Q: How can a binder cover a patch of nonpolar side chains while also satisfying the charged and polar groups around it? That is the problem at this site on large ribosomal subunit protein uL18c from Bathycoccaceae, where alanine, valine and methionine lie among lysine, glutamate, serine and glutamine.

The target sequence is: MTPKEAKRQQRHRKIRSKISGSSERPRISVYRSNQHVYVQVIDDENQKTIAALGTMSASVKAVIGSEEWKGKTVESAEQVGKMLGAVCVEKGITQAVFDRGGFLYHGRVKAIADGARAAGVAM

The starting design, a 67-residue minibinder, is: DEEDEEEEAEDAEILMAFIKYLLRQLIKLAKKAKTSKDSKKIAKEIAKLARKLLRVMLRFIKIIRRQ

This is the structural model for those sequences.
């Protein structure tokens, strides 16, 4: 494990000490690599992943299209956020706690949150 | 195999949720176009969303036909 990843994980452990998801207000947790984003909706009370989606997912690739298939862009991250939010709303989830995963809240990480809000998930 | 079938079912669920979302957005834009002075700009937004909806629906249909 690289020193950068170890430091991110340490920041994430601190975040998790303050943030927990519930069935009614689950946790949206993000992971960001240089090439991709991955996001999960987690019910920490039941230790269950309600939904998961990322720029590597076939469904996301289908929505973005081959020309714009770049998992590293803010636009792709916003699209992932919108799709995740749509899934949440379909499952009756209209509020969530955002977990930035030990990353800074900007760029692709912020775009995921913005997309989910646009789809109807309060954070 | 079983893992591939489960992934396709999850993809279909995600695509259906997003189709419903896009339809809601189109309805909102259509209502806005009835009362807005910027009807040409809104029409362009509707066309863009309609093209995305068509692409997503075709992918959804492809998945369902293979199940």
């Amino acid at each position: 494990m690289t020193p950068k990843e170890a430091k991110r994980q340490q920041r994430h452990r601190k975040i998790r000490s303050k943030i927990s998801g519930s069935s009614e207000r689950p946790r949206i947790s993000v992971y960001r690599s240089n090439q991709h984003v991955y996001v999960q909706v987690i019910d920490d009370e039941n230790q269950k992943t309600i939904a998961a989606l990322g720029t590597m997912s076939a469904s996301v690739k289908a929505v973005i299209g081959s020309e714009e298939w770049k998992g590293k862009t803010v636009e792709s991250a916003e699209q992932v956020g919108k799709m995740l939010g749509a899934v949440c709303v379909e499952k009756g989830i209209t509020q969530a706690v955002f977990d930035r995963g030990g990353f800074l809240y900007h760029g692709r990480v912020k775009a995921i949150a913005d997309g989910a809000r646009a789809a109807g998930v309060a954070m | 195999d079983e893992e591939d079938e489960e992934e396709e079912a999850e993809d279909a669920e995600i695509l259906m949720a997003f189709i419903k979302y896009l339809l809601r957005q189109l309805i909102k834009l259509a209502k806005k176009a009835k009362t807005s002075k910027d009807s040409k700009k809104i029409a362009k937004e509707i066309a863009k969303l309609a093209r995305k909806l068509l692409r997503v629906m075709l992918r959804f249909i492809k998945i369902i036909r293979r199940q």

A: The starting binder meets the site mainly with its first helix, and its second helix adds further contacts. All structures here are model-generated, and the binding effects are predicted from them rather than measured.

Q: Tyr21, in the binder's first helix, rests against target Ala86 and Ala119. If the binder carried Tyr21→Lys, would binding get stronger?

A: No, it is predicted to weaken greatly. The variant has no reliable docked position, so the cause is an inference: a positive charge probably suits these nonpolar alanines poorly.

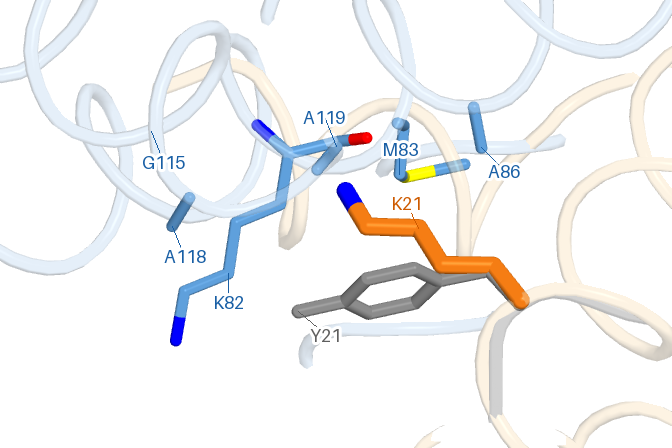
Tyr21→Lys is overlaid on the earlier pose near target Ala86 and Ala119, with the old side chain gray, the new one orange and target residues blue. Dashes in these pictures mark polar contacts in a single prediction; a bond that most other predictions lack is treated as absent in the text.

Q: Next door, binder Lys20 lies against target Glu90 and forms a salt bridge with it. Would Lys20→Asp be worth keeping?

A: No, predicted binding declines. Asp20 makes no lasting contact, and binder Arg55 loses its hydrogen bond to the backbone of target Ala62. An acid here likely replaces attraction to Glu90 with repulsion.

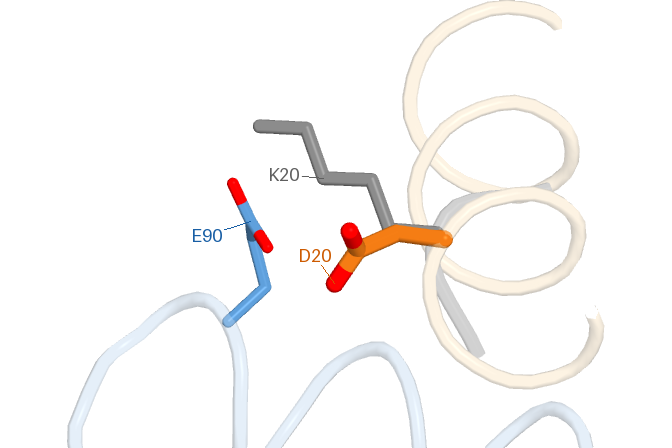
Lys20→Asp is shown with target Glu90.

Q: Is binding preserved when Tyr21→Arg replaces the ring lying on target Ala86 and Ala119?

A: No, it is sharply reduced in the prediction, and the binder cannot be placed with confidence. The agreement with lysine suggests that positive charge is unwelcome here, perhaps partly because target Lys82 is nearby.

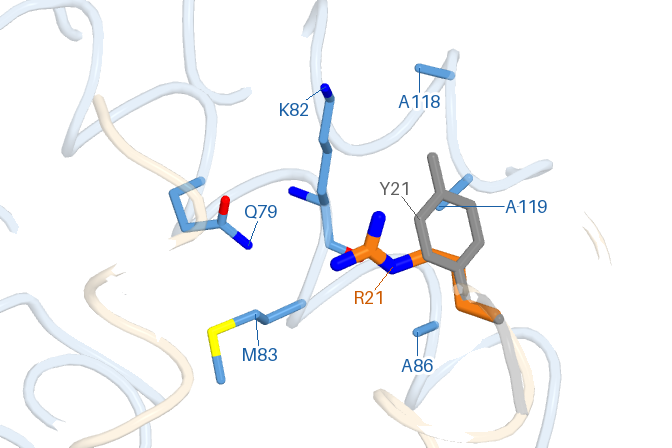
Tyr21→Arg is overlaid on the earlier pose beside target Lys82, Ala86 and Ala119.

Q: In the first helix, Asp11 touches target Ser59, Phe18 touches target Val63, Lys82 and Met83, and Tyr21 covers the two alanines. Would Asp11→His, Phe18→Asp and Tyr21→Leu together strengthen binding?

A: No, the computed binding is far weaker, with no dependable structure to inspect. A carboxylate against nonpolar Val63 and Met83 is a plausible cause, but the three mutations cannot be separated.

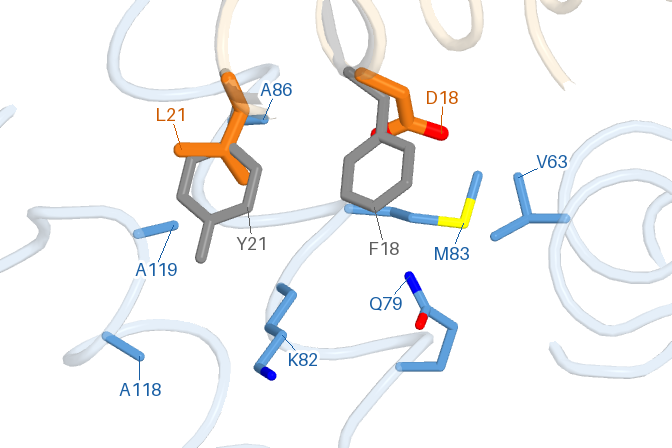
Phe18→Asp and Tyr21→Leu are overlaid on the earlier pose near target Val63, Met83, Ala86 and Ala119.

Q: Binder Glu13 and Lys20 form salt bridges with target Lys91 and Glu90, respectively, while Phe18 covers target Val63 and Met83. Would Glu13→Ala, Phe18→Thr and Lys20→Leu be worth adopting?

A: No, binding is expected to decline, and the binder's placement is uncertain. Removing two charge pairs and an aromatic ring at once may give up too much.

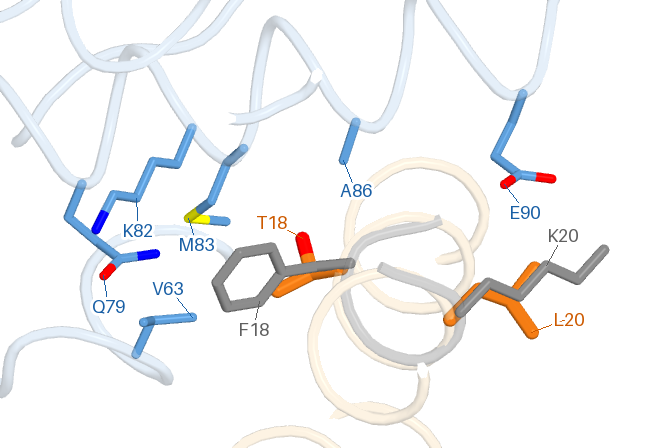
Phe18→Thr and Lys20→Leu appear with target Val63, Met83 and Glu90.

Q: Is binding preserved with Phe18→Val alone, which takes the ring away from target Val63, Lys82 and Met83?

A: Yes, it is essentially preserved in the model. Val18 still reaches Val63 and Met83, and binder Asp11 gains a hydrogen bond to target Ser59. A smaller nonpolar group apparently suffices, but the starting design remains the current lead.

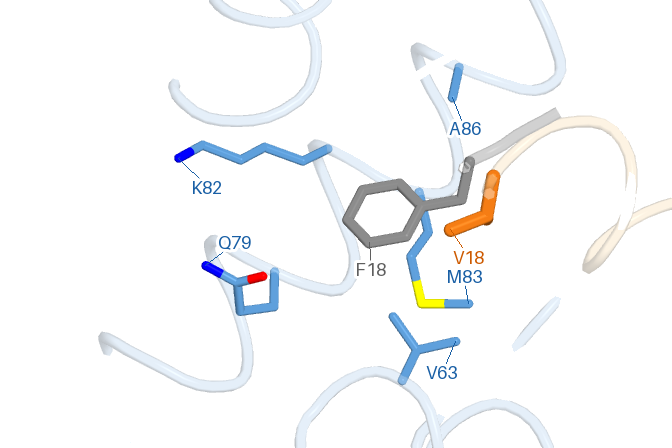
Phe18→Val is shown with target Val63, Lys82 and Met83.

Q: Arg24, further along the first helix, only grazes target Val89. Would Arg24→Tyr make binding stronger?

A: No, predicted binding stays about the same. Tyr24 finds no steady partner, though the bond from binder Asp11 to target Ser59 appears again. Position 24 seems too peripheral for a ring to help.

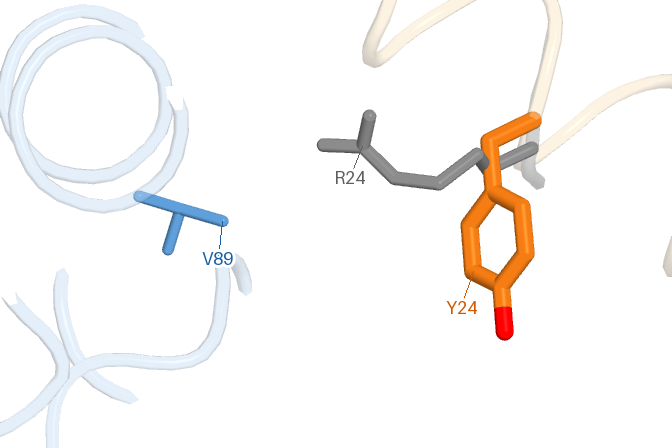
Arg24→Tyr is shown with target Val89.

Q: Binder Ala17 sits against target Ala86, Val87 and Glu90, and binder Lys20 pairs with that glutamate. Would Ala17→Phe with Lys20→Ala be worth keeping?

A: Not especially; modelled binding barely changes. Phe17 meets target Val87, Glu90 and Lys91, while Ala20 touches Glu90 without a salt bridge. Binder Asp11 and Leu15 gain contacts, but binder Arg55 loses its hydrogen bonds to the target backbone, so gains and losses may cancel.

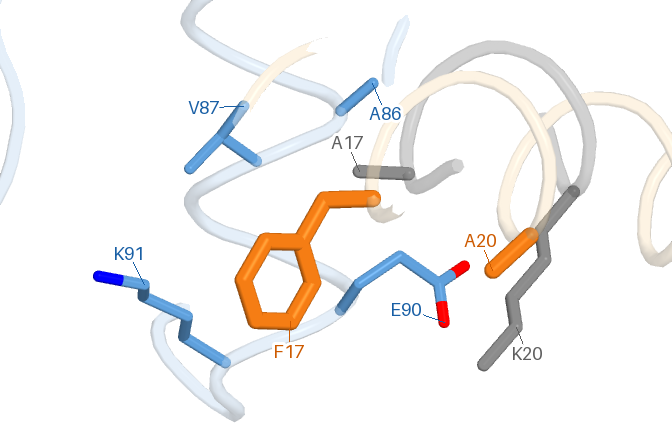
Ala17→Phe and Lys20→Ala appear with target Ala86, Val87, Glu90 and Lys91.

Q: Phe18→Tyr adds a hydroxyl to the ring that contacts target Val63, Lys82 and Met83. Is binding preserved?

A: Preserved and improved, by prediction, so this variant becomes the current lead. Tyr18 stays on Val63 and Met83 and hydrogen-bonds to target Gln79. Binder Asp11 also gains hydrogen bonds to target Ser59, while binder Arg55 loses its own to the target backbone. Tyrosine probably suits a nonpolar patch with an amide at its edge.

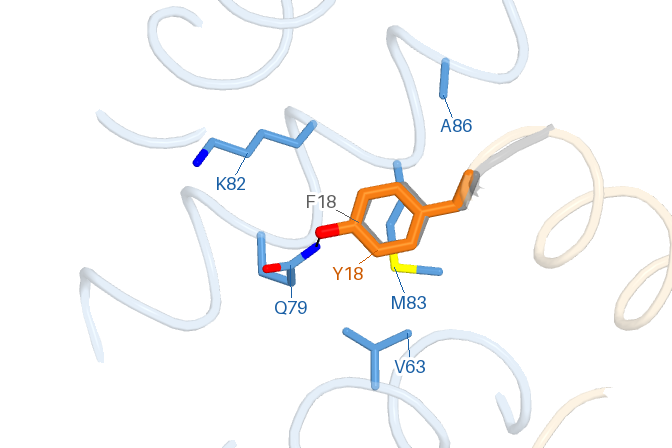
Phe18→Tyr is shown with target Val63, Gln79 and Met83.

Q: Tyr18 now shares target Gln79 with Lys52 of the binder's second helix, where Arg55 has no stable contact. Would Tyr18→Arg, Lys52→Arg and Arg55→Asn strengthen binding?

A: No, it is predicted to weaken severely, and no trustworthy pose emerges. Charge at position 18, facing target Val63 and Met83, is again a suspect, though it is not tested alone.

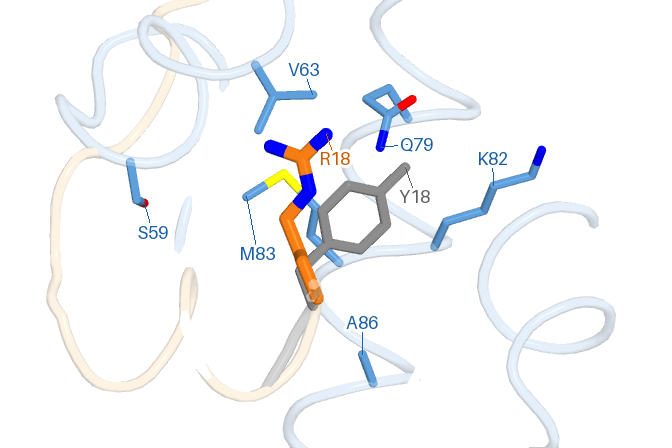
Tyr18→Arg is overlaid on the earlier pose near target Val63, Gln79 and Met83.

Q: Would Lys20→Met, replacing the lysine paired with target Glu90, be worth adopting?

A: Not especially; computed binding hardly moves, and lysine stays. Met20 still leans on Glu90, and binder Arg24 takes over the salt bridge. That may compensate, although the earlier alanine variant also suggests that a neutral residue is tolerable here.

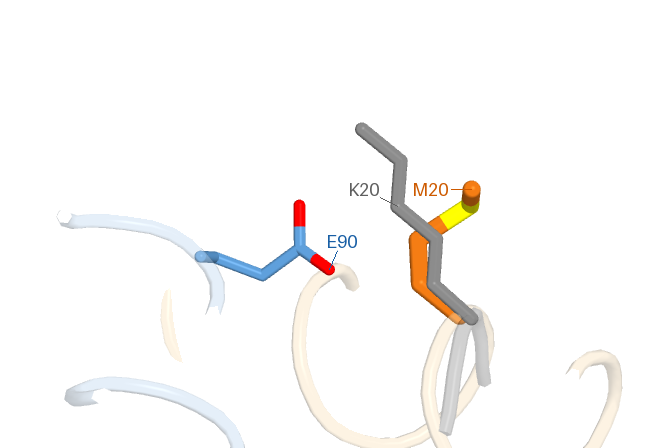
Lys20→Met is shown with target Glu90.

Q: Binder Tyr21 touches target Ala86 and Ala119, and Arg59 in the second helix touches target Ala62. Is binding preserved with Tyr21→Trp and Arg59→Leu?

A: No, the prediction has it reduced. Trp21 adds contacts with target Lys82 and Val89 and a hydrogen bond to the Ala119 backbone, while Leu59 keeps Ala62. However, binder Leu15 and Val56 lose their contacts with target Ala62 and Val63, and the Glu90 salt bridge passes from binder Lys20 to Arg24. The larger ring may shift the fit, or the loss of arginine may be responsible.

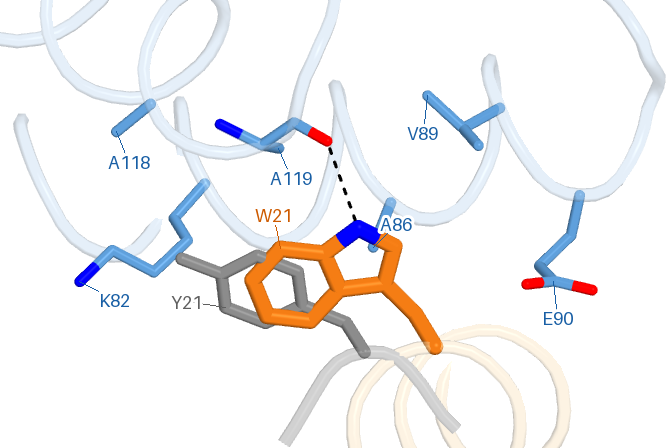
Tyr21→Trp is shown with target Lys82, Ala86, Val89 and Ala119.

Q: Binder Arg55 has no regular target partner in the current lead. Would Arg55→Ile strengthen binding?

A: No, it is expected to stay about the same. Ile55 finds no partner either, so its nonpolar surface presumably goes unused.

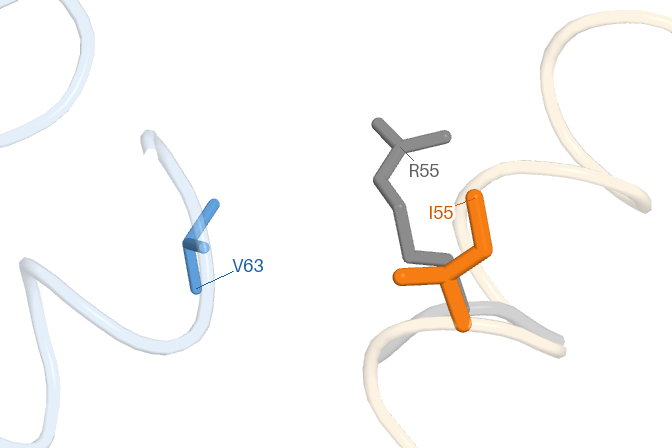
Arg55→Ile is shown with target Val63.

Q: Early in the first helix, Ala9 makes no steady contact, while Asp11 touches target Ala58 and hydrogen-bonds to target Ser59. Would Ala9→Arg with Asp11→Glu be worth keeping?

A: Yes, predicted binding improves, and both join the current lead. Arg9 stays unengaged, Glu11 touches Ala58 and Ser59 without the hydrogen bonds, and binder Glu13 loses its salt bridge to target Lys91. These contacts do not explain the gain, and neither mutation can be credited alone.

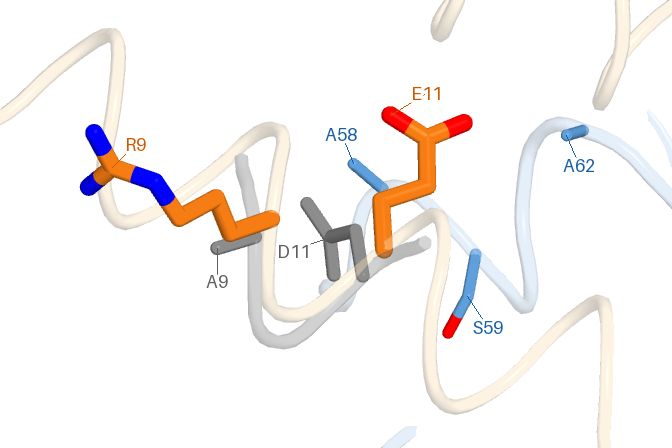
Asp11→Glu and Ala9→Arg appear with target Ala58, Ser59 and Ala62.

Q: Is binding preserved when Tyr18→Pro replaces the side chain spanning target Val63, Met83 and Gln79?

A: No, modelled binding falls steeply, with no reliable placement. Proline lacks tyrosine's reach and has no backbone amide hydrogen, so it probably also distorts the first helix.

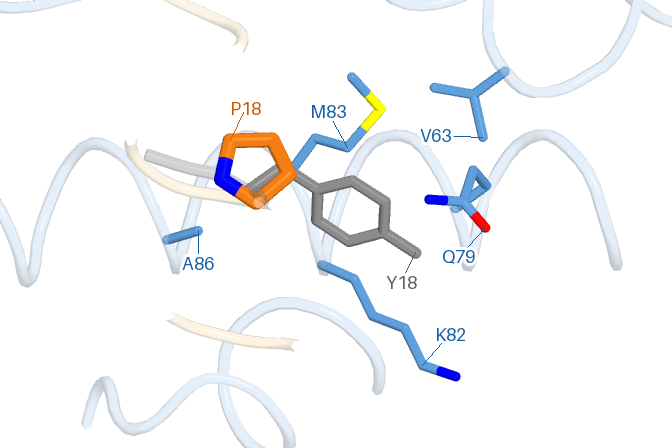
Tyr18→Pro is overlaid on the earlier pose beside target Val63, Gln79 and Met83.

Q: Binder Arg59 rests on target Ala62. If the binder carried Arg59→Trp, would binding get stronger?

A: No, it is predicted to weaken instead. Trp59 covers target Ala58, Ser59 and Ala62 and hydrogen-bonds to the serine, but binder Glu11 loses Ala58 and binder Ile14 loses Ser59. The bulky ring may displace its neighbours, although other contacts form and the explanation is uncertain.

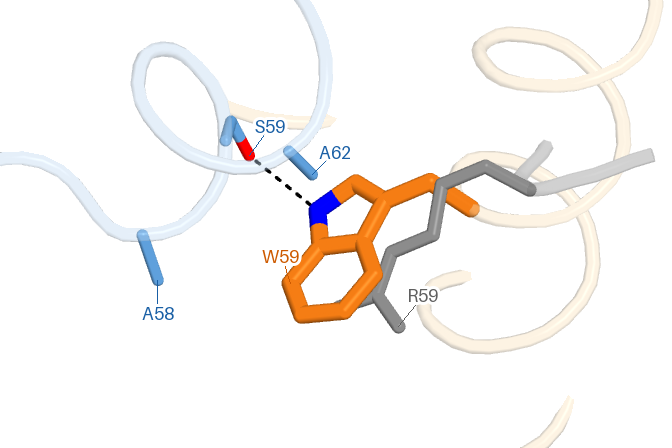
Arg59→Trp is shown with target Ala58, Ser59 and Ala62.

Q: Glu10, in the first helix, has no consistent target contact. Would Glu10→Met be worth adopting?

A: Yes, computed binding improves, and it enters the current lead. Met10 reaches Ile50 and Ala51 on a target strand, where a flexible nonpolar chain likely buries surface more readily than an acid. Binder Glu11 also hydrogen-bonds to target Ser59 and binder Glu13 regains target Lys91, though binder Ile14 and Tyr18 lose some packing.

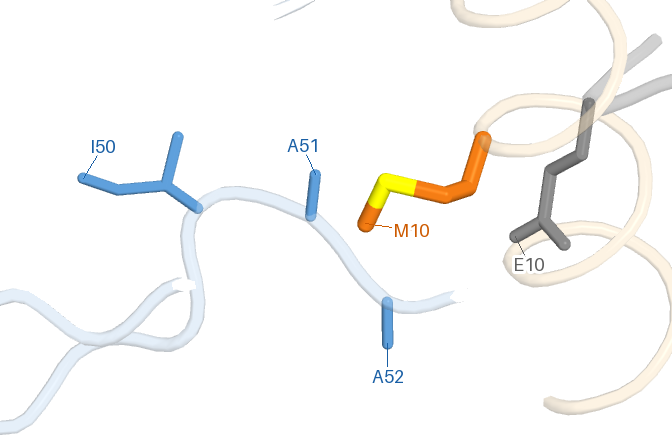
Glu10→Met is shown with target Ile50, Ala51 and Ala52.

Q: In this lead, binder Arg59 lies along target Ala58, Ser59 and Ala62, hydrogen-bonding to the serine. Is binding preserved in the Arg59→Ile variant?

A: No, it is reduced in the model. Ile59 touches target Ala62 and Val63, with no hydrogen bond, and binder Glu11, Lys52 and Arg55 lose packing contacts. Together with the leucine and tryptophan variants, this suggests that a long, flexible, charged side chain suits the position, so arginine stays.

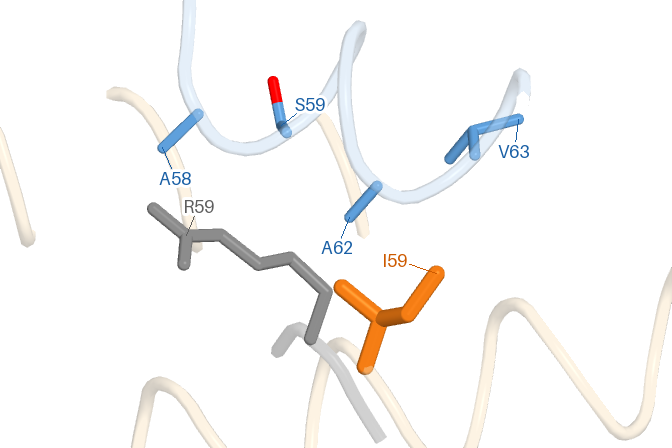
Arg59→Ile is shown with target Ala58, Ser59, Ala62 and Val63.

Q: Binder Tyr21 now touches target Ala119. In the second helix, Arg55 hydrogen-bonds to the backbone of target Ala62, Val63 and Ile64 and touches Gly65, while Val56 rests on target Val63. Would Tyr21→Ala, Arg55→Asn and Val56→Ala strengthen binding?

A: Yes, it is predicted to get stronger, and all three are carried forward. Ala21 only brushes target Ala86, as Ala56 does target Val63. Asn55 keeps the backbone bonds to Ala62 and Val63 and sits against that valine, which binder Tyr18 also regains. Smaller side chains may let the helices settle more comfortably, but no single mutation can claim the gain.

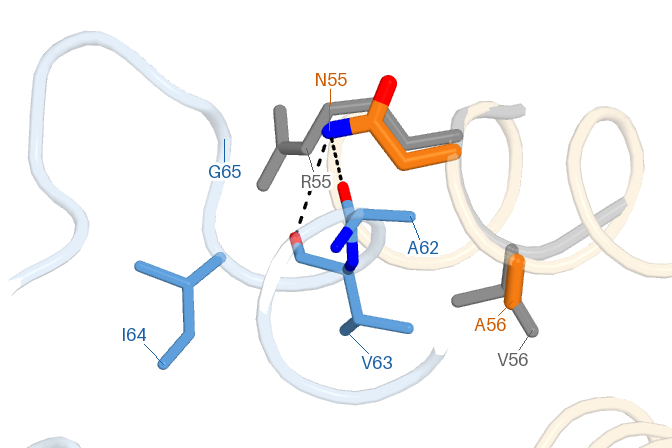
Arg55→Asn and Val56→Ala appear with target Ala62, Val63, Ile64 and Gly65.

Q: Which design comes out best overall?

A: The one carrying Ala9→Arg, Glu10→Met, Asp11→Glu, Phe18→Tyr, Tyr21→Ala, Arg55→Asn and Val56→Ala. Its predicted binding is far better than the starting design's, and its interface is modelled with confidence.

Its sequence is: DEEDEEEERMEAEILMAYIKALLRQLIKLAKKAKTSKDSKKIAKEIAKLARKLLNAMLRFIKIIRRQ

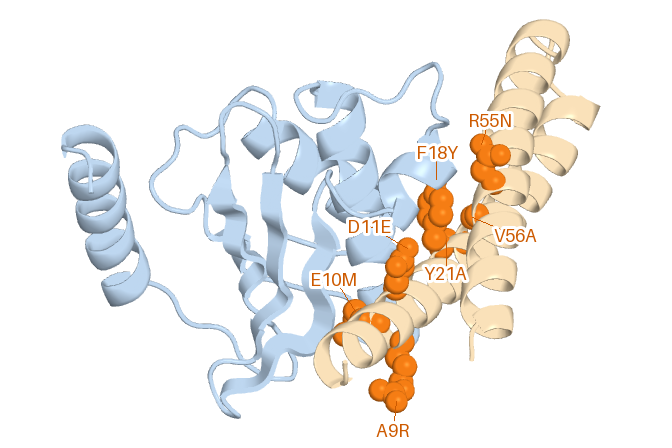
The final complex is shown with the target pale blue, the binder pale orange and the side chains that differ from the start as orange spheres.

Q: What does this target want from a binder?

A: The predictions favor a nonpolar face on the first helix, where Ile14, Ala17 and Tyr18 together cover target Leu53, Val63, Met83, Ala86 and Val87. The clearest individual gains come from tyrosine at 18, which also bonds to target Gln79, and methionine at 10, which extends the interface to the strand at target Ala51.

Around that face, the favored design supplies polar partners: binder Glu11 for target Ser59, Glu13 for target Lys91, Lys20 for target Glu90 and Lys52 for target Gln79, although Lys52 sits near the like charge of target Lys82. Binder Asn55 bonds to the target backbone, Arg59 lies along target Ser59 and Ala62, and alanine serves at 21 and 56, at least in combination with Asn55.

The predictions disfavor positive charge at binder position 21, aspartate at 20, proline at 18 and hydrophobic replacements for Arg59. Charge at 18 also looks unfavorable, though that evidence comes only from variants with several mutations.